# Fitting a nanobody to a helical face of a trafficking protein particle complex subunit

A helical surface that mixes leucines and tyrosine with histidines, threonine and aspartate poses an awkward problem: a binder has to cover the greasy parts without leaving polar groups buried and unpaired. That was the site here, on a eumetazoan trafficking protein particle complex subunit.

Target sequence: MAVCVSVIGKENSPLYVWVGSGREELHLHYLAHTGLDVIQEKITSVTKTPGDTRDLYLGLLYATEEYKVFGYTTNTRIKFVIITDAANTTLRDNEIRMMFRRLHSLYTNVVCNPFYIPGHQISSREFDKGVAALVAGN

Starting nanobody: EVQLVESGGGLVQPGGSLRLSCAASGFKVSIIWMSWVRQAPGKGLEWIGRITVIATTNYNPSLQSLVTISRDNSKNTLYLQMNSLRAEDTATYYCAREQPFSSEFDYWGQGTTVTVSS

In silico complex, binder last:
């Protein structure tokens, strides 16, 4: 099951972090932060060819005994990180990819709001509802 | 409560090696980022390096060839291996817990002093 969903800005600031009920928030924040190093490494390796189109979904970044950490980046260097339980068998790779696409759509709606200041924390009831639906398996 | 206790400092001859330890309590070193930092007499703090939740390490480029950071999760202990020590490596060495998403440290040890002298 997804236990953490995060949106991280261009300067690696957390714009939004959701953590599942009863989970250790601090630990999941460190896992997401560690995932950024892996994302940065993948981005630096892949983006050196001008005009090259890459898949925004980066797949599994790394795993621990308890968790699997997945990554995604936009063309504007916004990063998404989704963390699942390591024993999770209900969320397959294609479903995690679809979760990221849904999250990207939710993020796009936020930045299209003229009152939203890019790079600031996301504070939107509709975004909250979207993330809740996403982690519930919708 | 969070505590960090460094040990292993002392007097060492130039060219020698030393391994420092940082015993942590109140949290698991395996689930956070830990750093080593030093302060030479009369100078500012100098970051040495860090270890992440997946045991990858990042080092200050000026020190990278001289130091190695590791940990033992079963002992909840962080280590700093230093080689080819010189007089300029004389300093108080601290371990520190790094906050997520910020480059700030929320807890520090008391430090252990290393003196490199013939």
């Amino acid at each position: 099951m997804a236990v953490c969903v995060s949106v991280i800005g261009k300067e690696n600031s957390p714009l939004y972090v959701w953590v599942g009920s009863g989970r250790e928030e601090l630990h999941l924040h460190y896992l997401a932060h560690t995932g950024l190093d892996v994302i940065q490494e993948k981005i630096t390796s892949v983006t050196k060819t001008p005009g090259d189109t890459r898949d925004l979904y980066l797949g599994l970044l790394y795993a621990t005994e308890e968790y699997k950490v997945f990554g995604y980046t936009t063309n504007t260097r916004i990063k998404f990180v989704i963390i699942t339980d390591a024993a999770n068998t209900t969320l397959r790779d294609n479903e995690i990819r679809m979760m990221f696409r849904r999250l990207h759509s939710l993020y796009t709606n936020v930045v299209c709001n003229p009152f939203y200041i890019p790079g600031h924390q996301i504070s939107s009831r509709e975004f909250d509802k979207g993330v809740a639906a996403l982690v519930a398996g919708n | 409560e969070v505590q960090l206790v460094e040990s292993g400092g002392g007097l060492v001859q130039p060219g020698g090696s030393l391994r420092l330890s940082c015993a942590a309590s109140g949290f698991k070193v395996s689930i956070i980022w830990m750093s080593w930092v030093r302060q030479a007499p009369g100078k500012g703090l100098e970051w040495i390096g860090r270890i992440t939740v997946i045991a990858t390490t990042n080092y200050n480029p000026s020190l990278q060839s001289l130091v190695t950071i590791s940990r033992d999760n079963s002992k909840n202990t962080l280590y700093l291996q230093m080689n080819s020590l010189r007089a300029e490596d004389t300093a108080t060495y601290y371990c520190a817990r790094e906050q997520p998403f910020s480059s700030e440290f929320d807890y520090w040890g008391q430090g252990t002093t290393v003196t490199v002298s013939s």

All structures and outcomes below were computed, and none was checked at the bench. Numbering runs sequentially along each chain rather than by an antibody scheme. Every mutation was made in the nanobody and compared with the best design so far.

## CDR1 and the tip of CDR3

Round 1 made I32E in CDR1, where isoleucine had rested against target Y30. Once it was made, the predicted interaction was badly undermined. The variant could not be placed reliably, so its contacts were unknown, but burying a carboxylate beside an aromatic ring was a plausible cost.

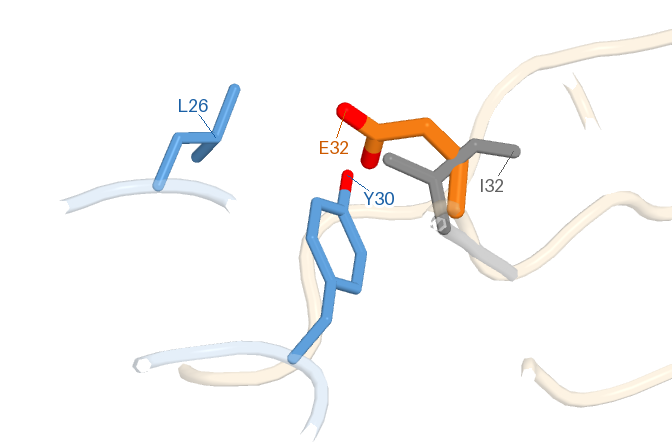
I32E overlaid on the earlier pose near target L26 and Y30, with the old side chain gray, the new one orange and target residues blue. The close-ups each come from a single predicted structure, whose polar contacts are dashed; only those that persist from model to model count as bonds in the text.

Round 2 tried F101L in CDR3. The phenylalanine had touched target I8, P14, H29, A32, H33 and L36, with a backbone hydrogen bond to H33. The prediction classed this mutation as strongly affinity-reducing. No dependable binding pose emerged, and leucine was probably too small to replace the ring.

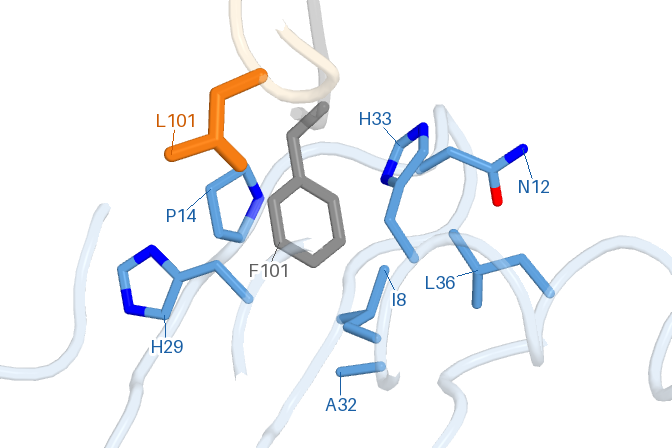
F101L among target I8, P14, H29, A32, H33 and L36.

Round 3 changed the same phenylalanine, in the same pocket, with F101W. As a result, predicted affinity rose sharply, and the mutation was kept. Tryptophan contacted target I8, P14, A32 and H33, retained the backbone bond and added a hydrogen bond to target H29. Binder V53 also gained contact with target Y30. The indole likely suited a partly polar pocket by offering both a broad face and a hydrogen-bond donor.

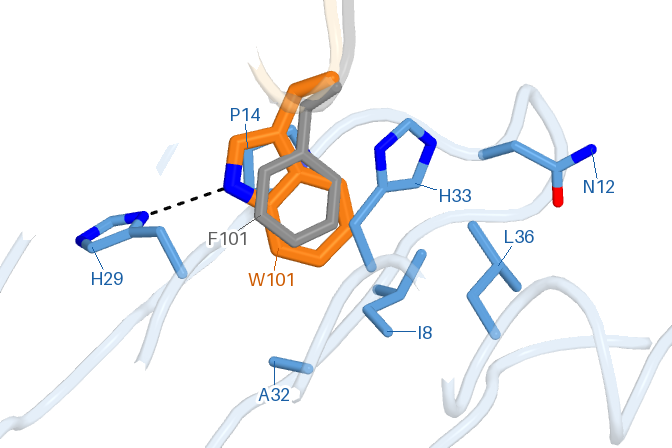
F101W among target I8, P14, H29, A32, H33 and L36.

## Around target Y30 and T34

Round 4 introduced V53Y in CDR2, where valine now lay against target Y30 and T34. The computed verdict was a large loss of affinity. Tyrosine instead reached target L31, Y62 and T64, suggesting that its ring could not fit where valine had sat.

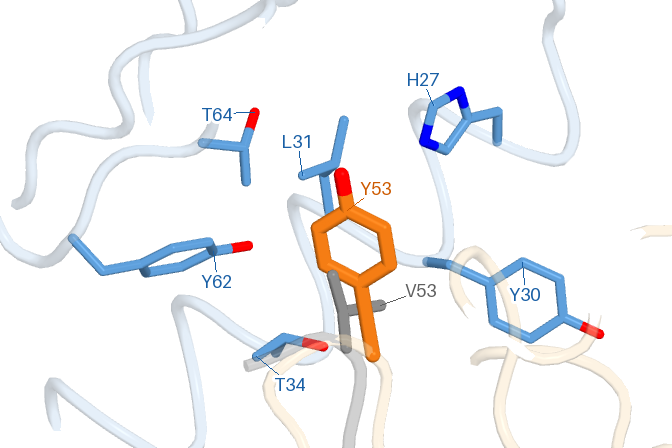
V53Y with target Y30, L31, T34, Y62 and T64.

Round 5 replaced that valine beside target Y30 and T34 again, through V53H. The nanobody ended up binding far worse in the prediction. Histidine kept both contacts and added target L31, and binder I32 reached target L26. However, target T34 lost its hydrogen bond to binder W33 and its contact with binder I54. A ring here seemed to disturb its neighbours.

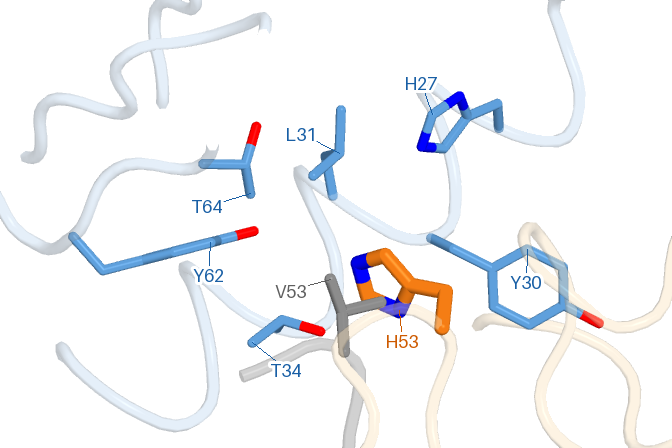
V53H with target Y30, L31, T34 and Y62.

Round 6 tested W33F in CDR1. Tryptophan had covered target Y30, H33, T34 and D37 and hydrogen-bonded to T34. Compared with the best design so far, the mutation gave about equivalent predicted binding, and it was not carried forward. Phenylalanine gave up that bond and the D37 contact, while binder I31 gained a backbone hydrogen bond to target H27 and binder V53 touched target L31. Either those gains compensated or the aromatic face mattered more than the bond.

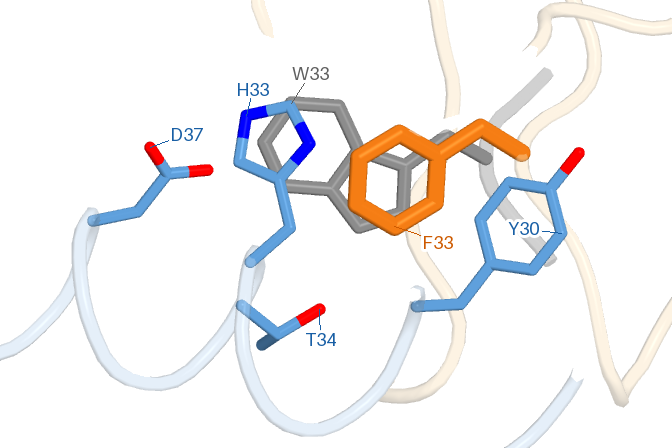
W33F against target Y30, H33, T34 and D37.

Round 7 made P100M in CDR3, where proline had nestled against target L26, H29 and Y30. With this change, the modelled interaction was weakened. Methionine touched the same residues, and binder V53 added target L31, so the contacts did not explain the loss. Proline's rigid backbone may have held the loop in shape.

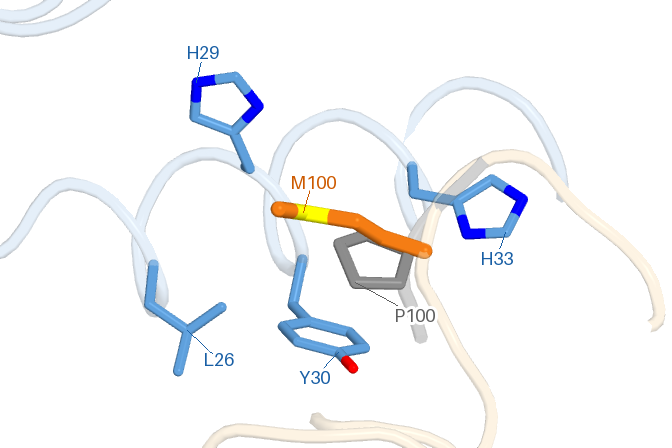
P100M beside target L26, H29, Y30 and H33.

Round 8 paired W33H with Q99W. Binder W33 had spanned target Y30, H33, T34 and D37, whereas Q99 in CDR3 had only grazed target Y30. The pair was predicted to be affinity-reducing. The new histidine kept the Y30 contact and T34 hydrogen bond but lost the other packing, and the new tryptophan met target L26. Binder I31 and V53 made the same gains as in round 6. Reduced coverage of the helix was a possible cause, although neither mutation was tested alone.

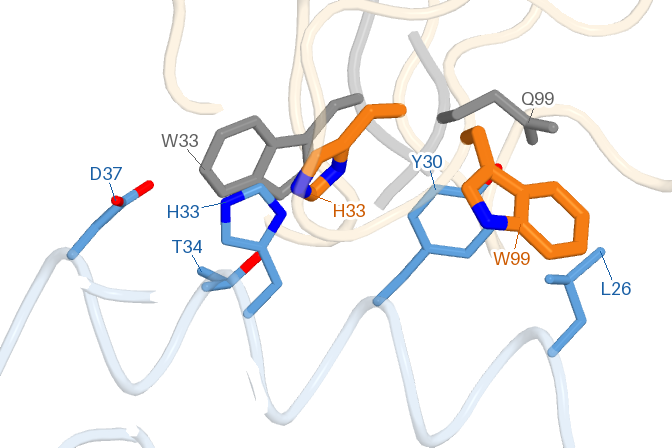
W33H and Q99W with target L26, Y30, H33, T34 and D37.

Round 9 tried V53T at the valine touching target Y30 and T34. Predicted affinity held, and valine stayed. Threonine lost Y30 but both touched and hydrogen-bonded to T34. Its small, branched, valine-like shape probably explained why it was tolerated where rings were not.

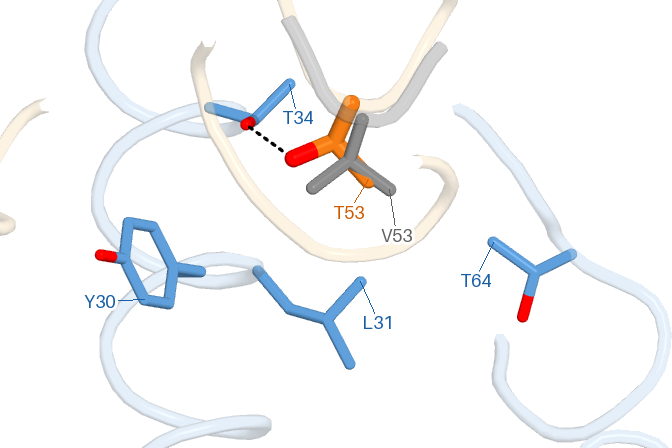
V53T near target Y30, L31, T34 and T64.

## The flanks at target Y62, D37 and H27

Round 10 shortened a CDR2 side chain with I54V. Isoleucine had bridged target T34 and Y62. The prediction marked this as affinity-reducing. Valine reached only Y62, and although binder W101 gained packing against target H29, the missing carbon appeared necessary to span the gap.

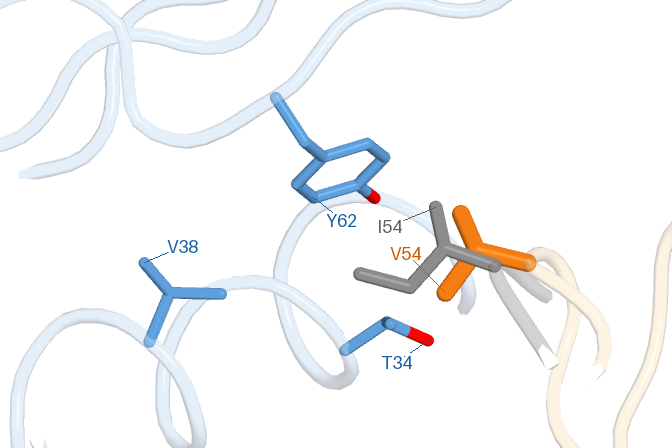
I54V with target T34, V38 and Y62.

Round 11 made N58D in CDR2, where asparagine had only brushed target D37. The nanobody was expected to bind about as well as before, and the mutation was not kept. Aspartate made no lasting target contact, so it probably sat too far out for its charge to matter.

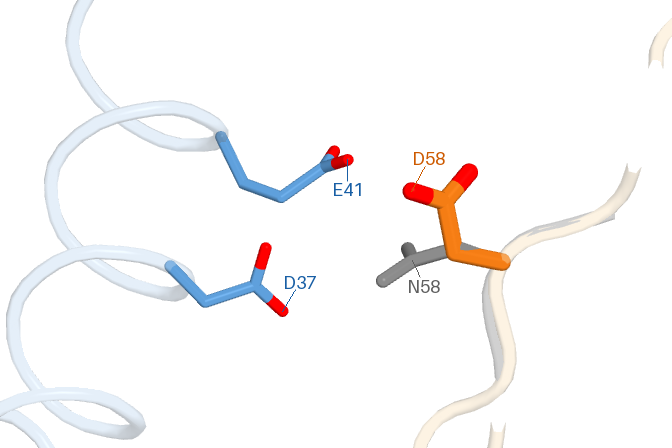
N58D near target D37 and E41.

Round 12 combined I31V in CDR1 with T52N in CDR2. Isoleucine had leaned on target H27, and threonine had scarcely reached target T34 and D37. Against the best design so far, the pair produced tighter predicted binding, and both were carried forward. Valine kept the H27 contact, while asparagine met T34 and hydrogen-bonded to D37. An amide donating to that carboxylate was an appealing explanation, but the two mutations' contributions were not separated.

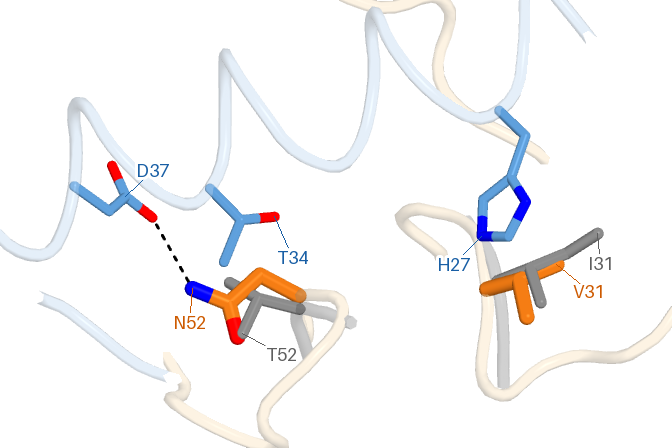
I31V and T52N with target H27, T34 and D37.

## CDR1 over the helix

Round 13 tested I32L at the isoleucine lying on target Y30. Once it was made, the predicted interaction was preserved, and isoleucine remained. Leucine touched the same tyrosine, suggesting that the exact branching mattered little.

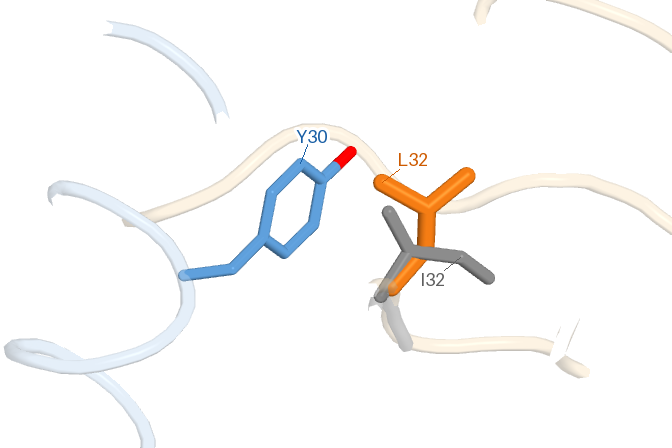
I32L beside target Y30.

Round 14 introduced W33L, replacing the ring that covered target Y30, H33, T34 and D37 and bonded to T34. This was classed as affinity-reducing in the prediction. Leucine retained only target Y30 and H33. Binder R50 formed a salt bridge with target D37, and binder V53 a backbone hydrogen bond with target T34, but these apparently could not replace a broad aromatic surface.

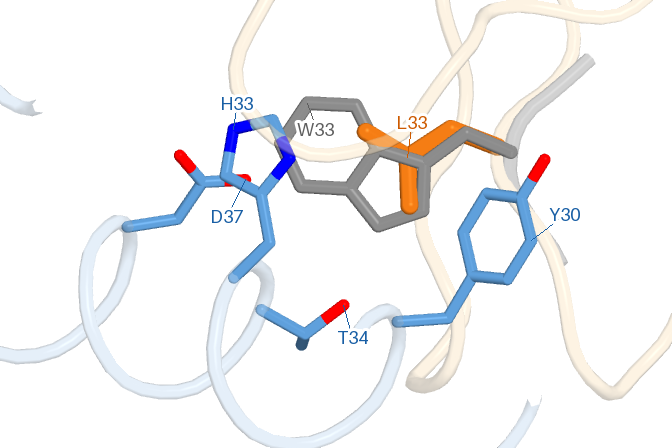
W33L against target Y30, H33, T34 and D37.

Round 15 made I32A, again at the isoleucine on target Y30. As a result, computed affinity increased, and alanine was kept. It still touched Y30, while binder N52 lost its packing against target T34, so the contacts offered no clear reason for the gain. Perhaps a methyl group supplied enough nonpolar contact with less crowding than isoleucine or leucine, and without glutamate's charge.

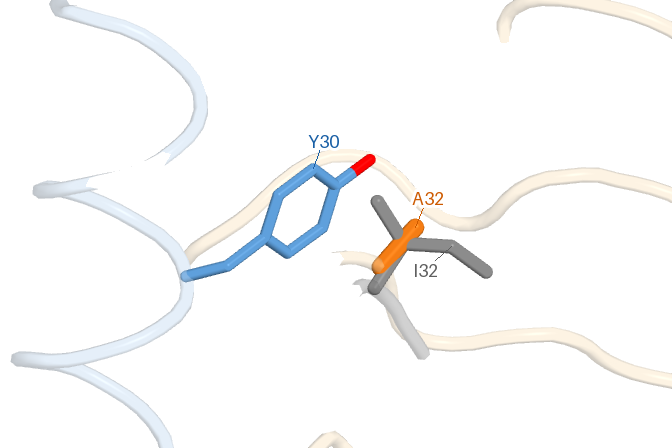
I32A beside target Y30.

## CDR3 from base to tip

Round 16 tried R97Y, where arginine had made only glancing contact with target L26 and Y30. The computed verdict was strongly affinity-reducing. Tyrosine lay against Y30 and hydrogen-bonded to it, which left the loss unexplained. Arginine may have supported the conformation of CDR3 from its base.

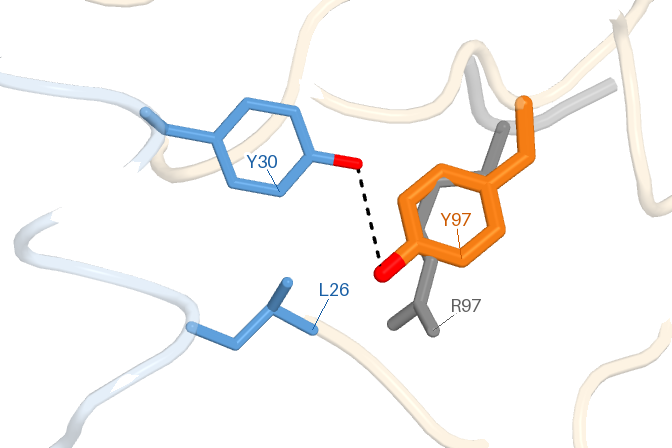
R97Y near target L26 and Y30.

Round 17 made P100L at the proline contacting target L26, H29 and Y30. The nanobody ended up with far weaker predicted binding. Leucine kept those contacts, but binder N52 lost its hydrogen bond to target D37. As with methionine, a larger, more flexible residue may have altered how the loop seated the nanobody.

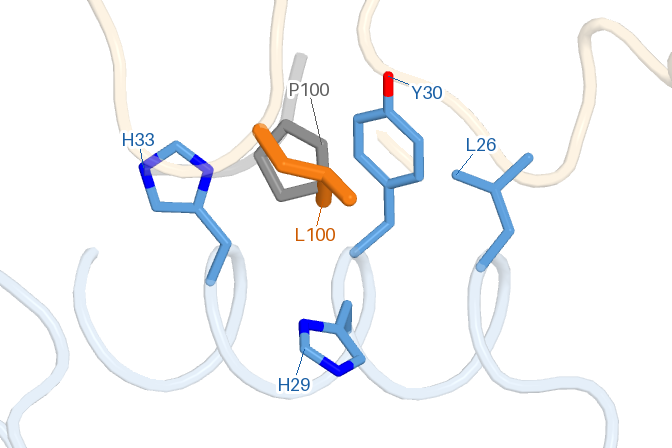
P100L beside target L26, H29, Y30 and H33.

Round 18 tested W101L. At this stage tryptophan touched target I8, P14, A32, H33 and L36, with a hydrogen bond to H29 and a backbone bond to H33. Compared with the best design so far, the mutation produced much looser modelled binding. Leucine touched target P14, H29 and H33 and kept the backbone bond, but lost I8, A32, L36 and the H29 hydrogen bond. As in round 2, it probably underfilled the pocket.

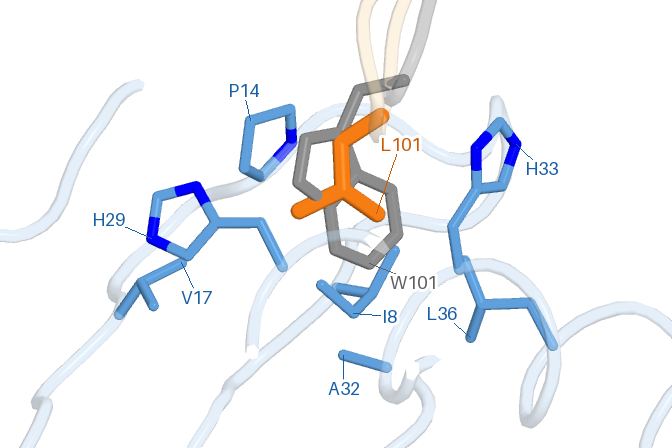
W101L among target I8, P14, H29, A32, H33 and L36.

## The interface as a whole

The best design overall carried I31V, I32A, T52N and F101W. It had a confidently modelled interface and was predicted to bind far better than the starting nanobody.

Final sequence: EVQLVESGGGLVQPGGSLRLSCAASGFKVSVAWMSWVRQAPGKGLEWIGRINVIATTNYNPSLQSLVTISRDNSKNTLYLQMNSLRAEDTATYYCAREQPWSSEFDYWGQGTTVTVSS

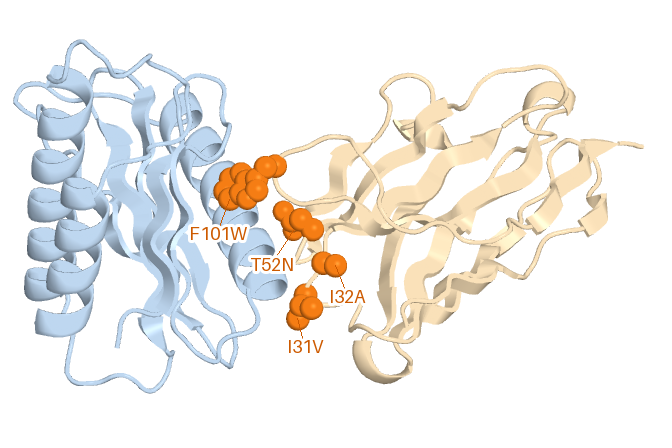
The final complex, with the target pale blue, the nanobody pale orange and side chains that differ from the start as orange spheres.

For this target, the predictions favored two aromatic anchors on the binder. Position 101 did best with tryptophan, which filled the pocket by target I8, P14 and A32 and hydrogen-bonded to target H29. Binder position 33 accepted tryptophan or phenylalanine across target Y30, H33 and T34. Leucine was a poor substitute at either anchor.

Around them, the predictions favored close-fitting binder residues: alanine at 32, valine or threonine at 53, isoleucine at 54 and proline at 100, with arginine retained at 97. Valine at 31 and asparagine at 52 were favored as a pair, the asparagine giving target D37 a hydrogen-bond partner. The changes to avoid, on the same computed evidence, were glutamate at 32, rings at 53, a shorter side chain at 54, tyrosine at 97 and larger, flexible residues at 100.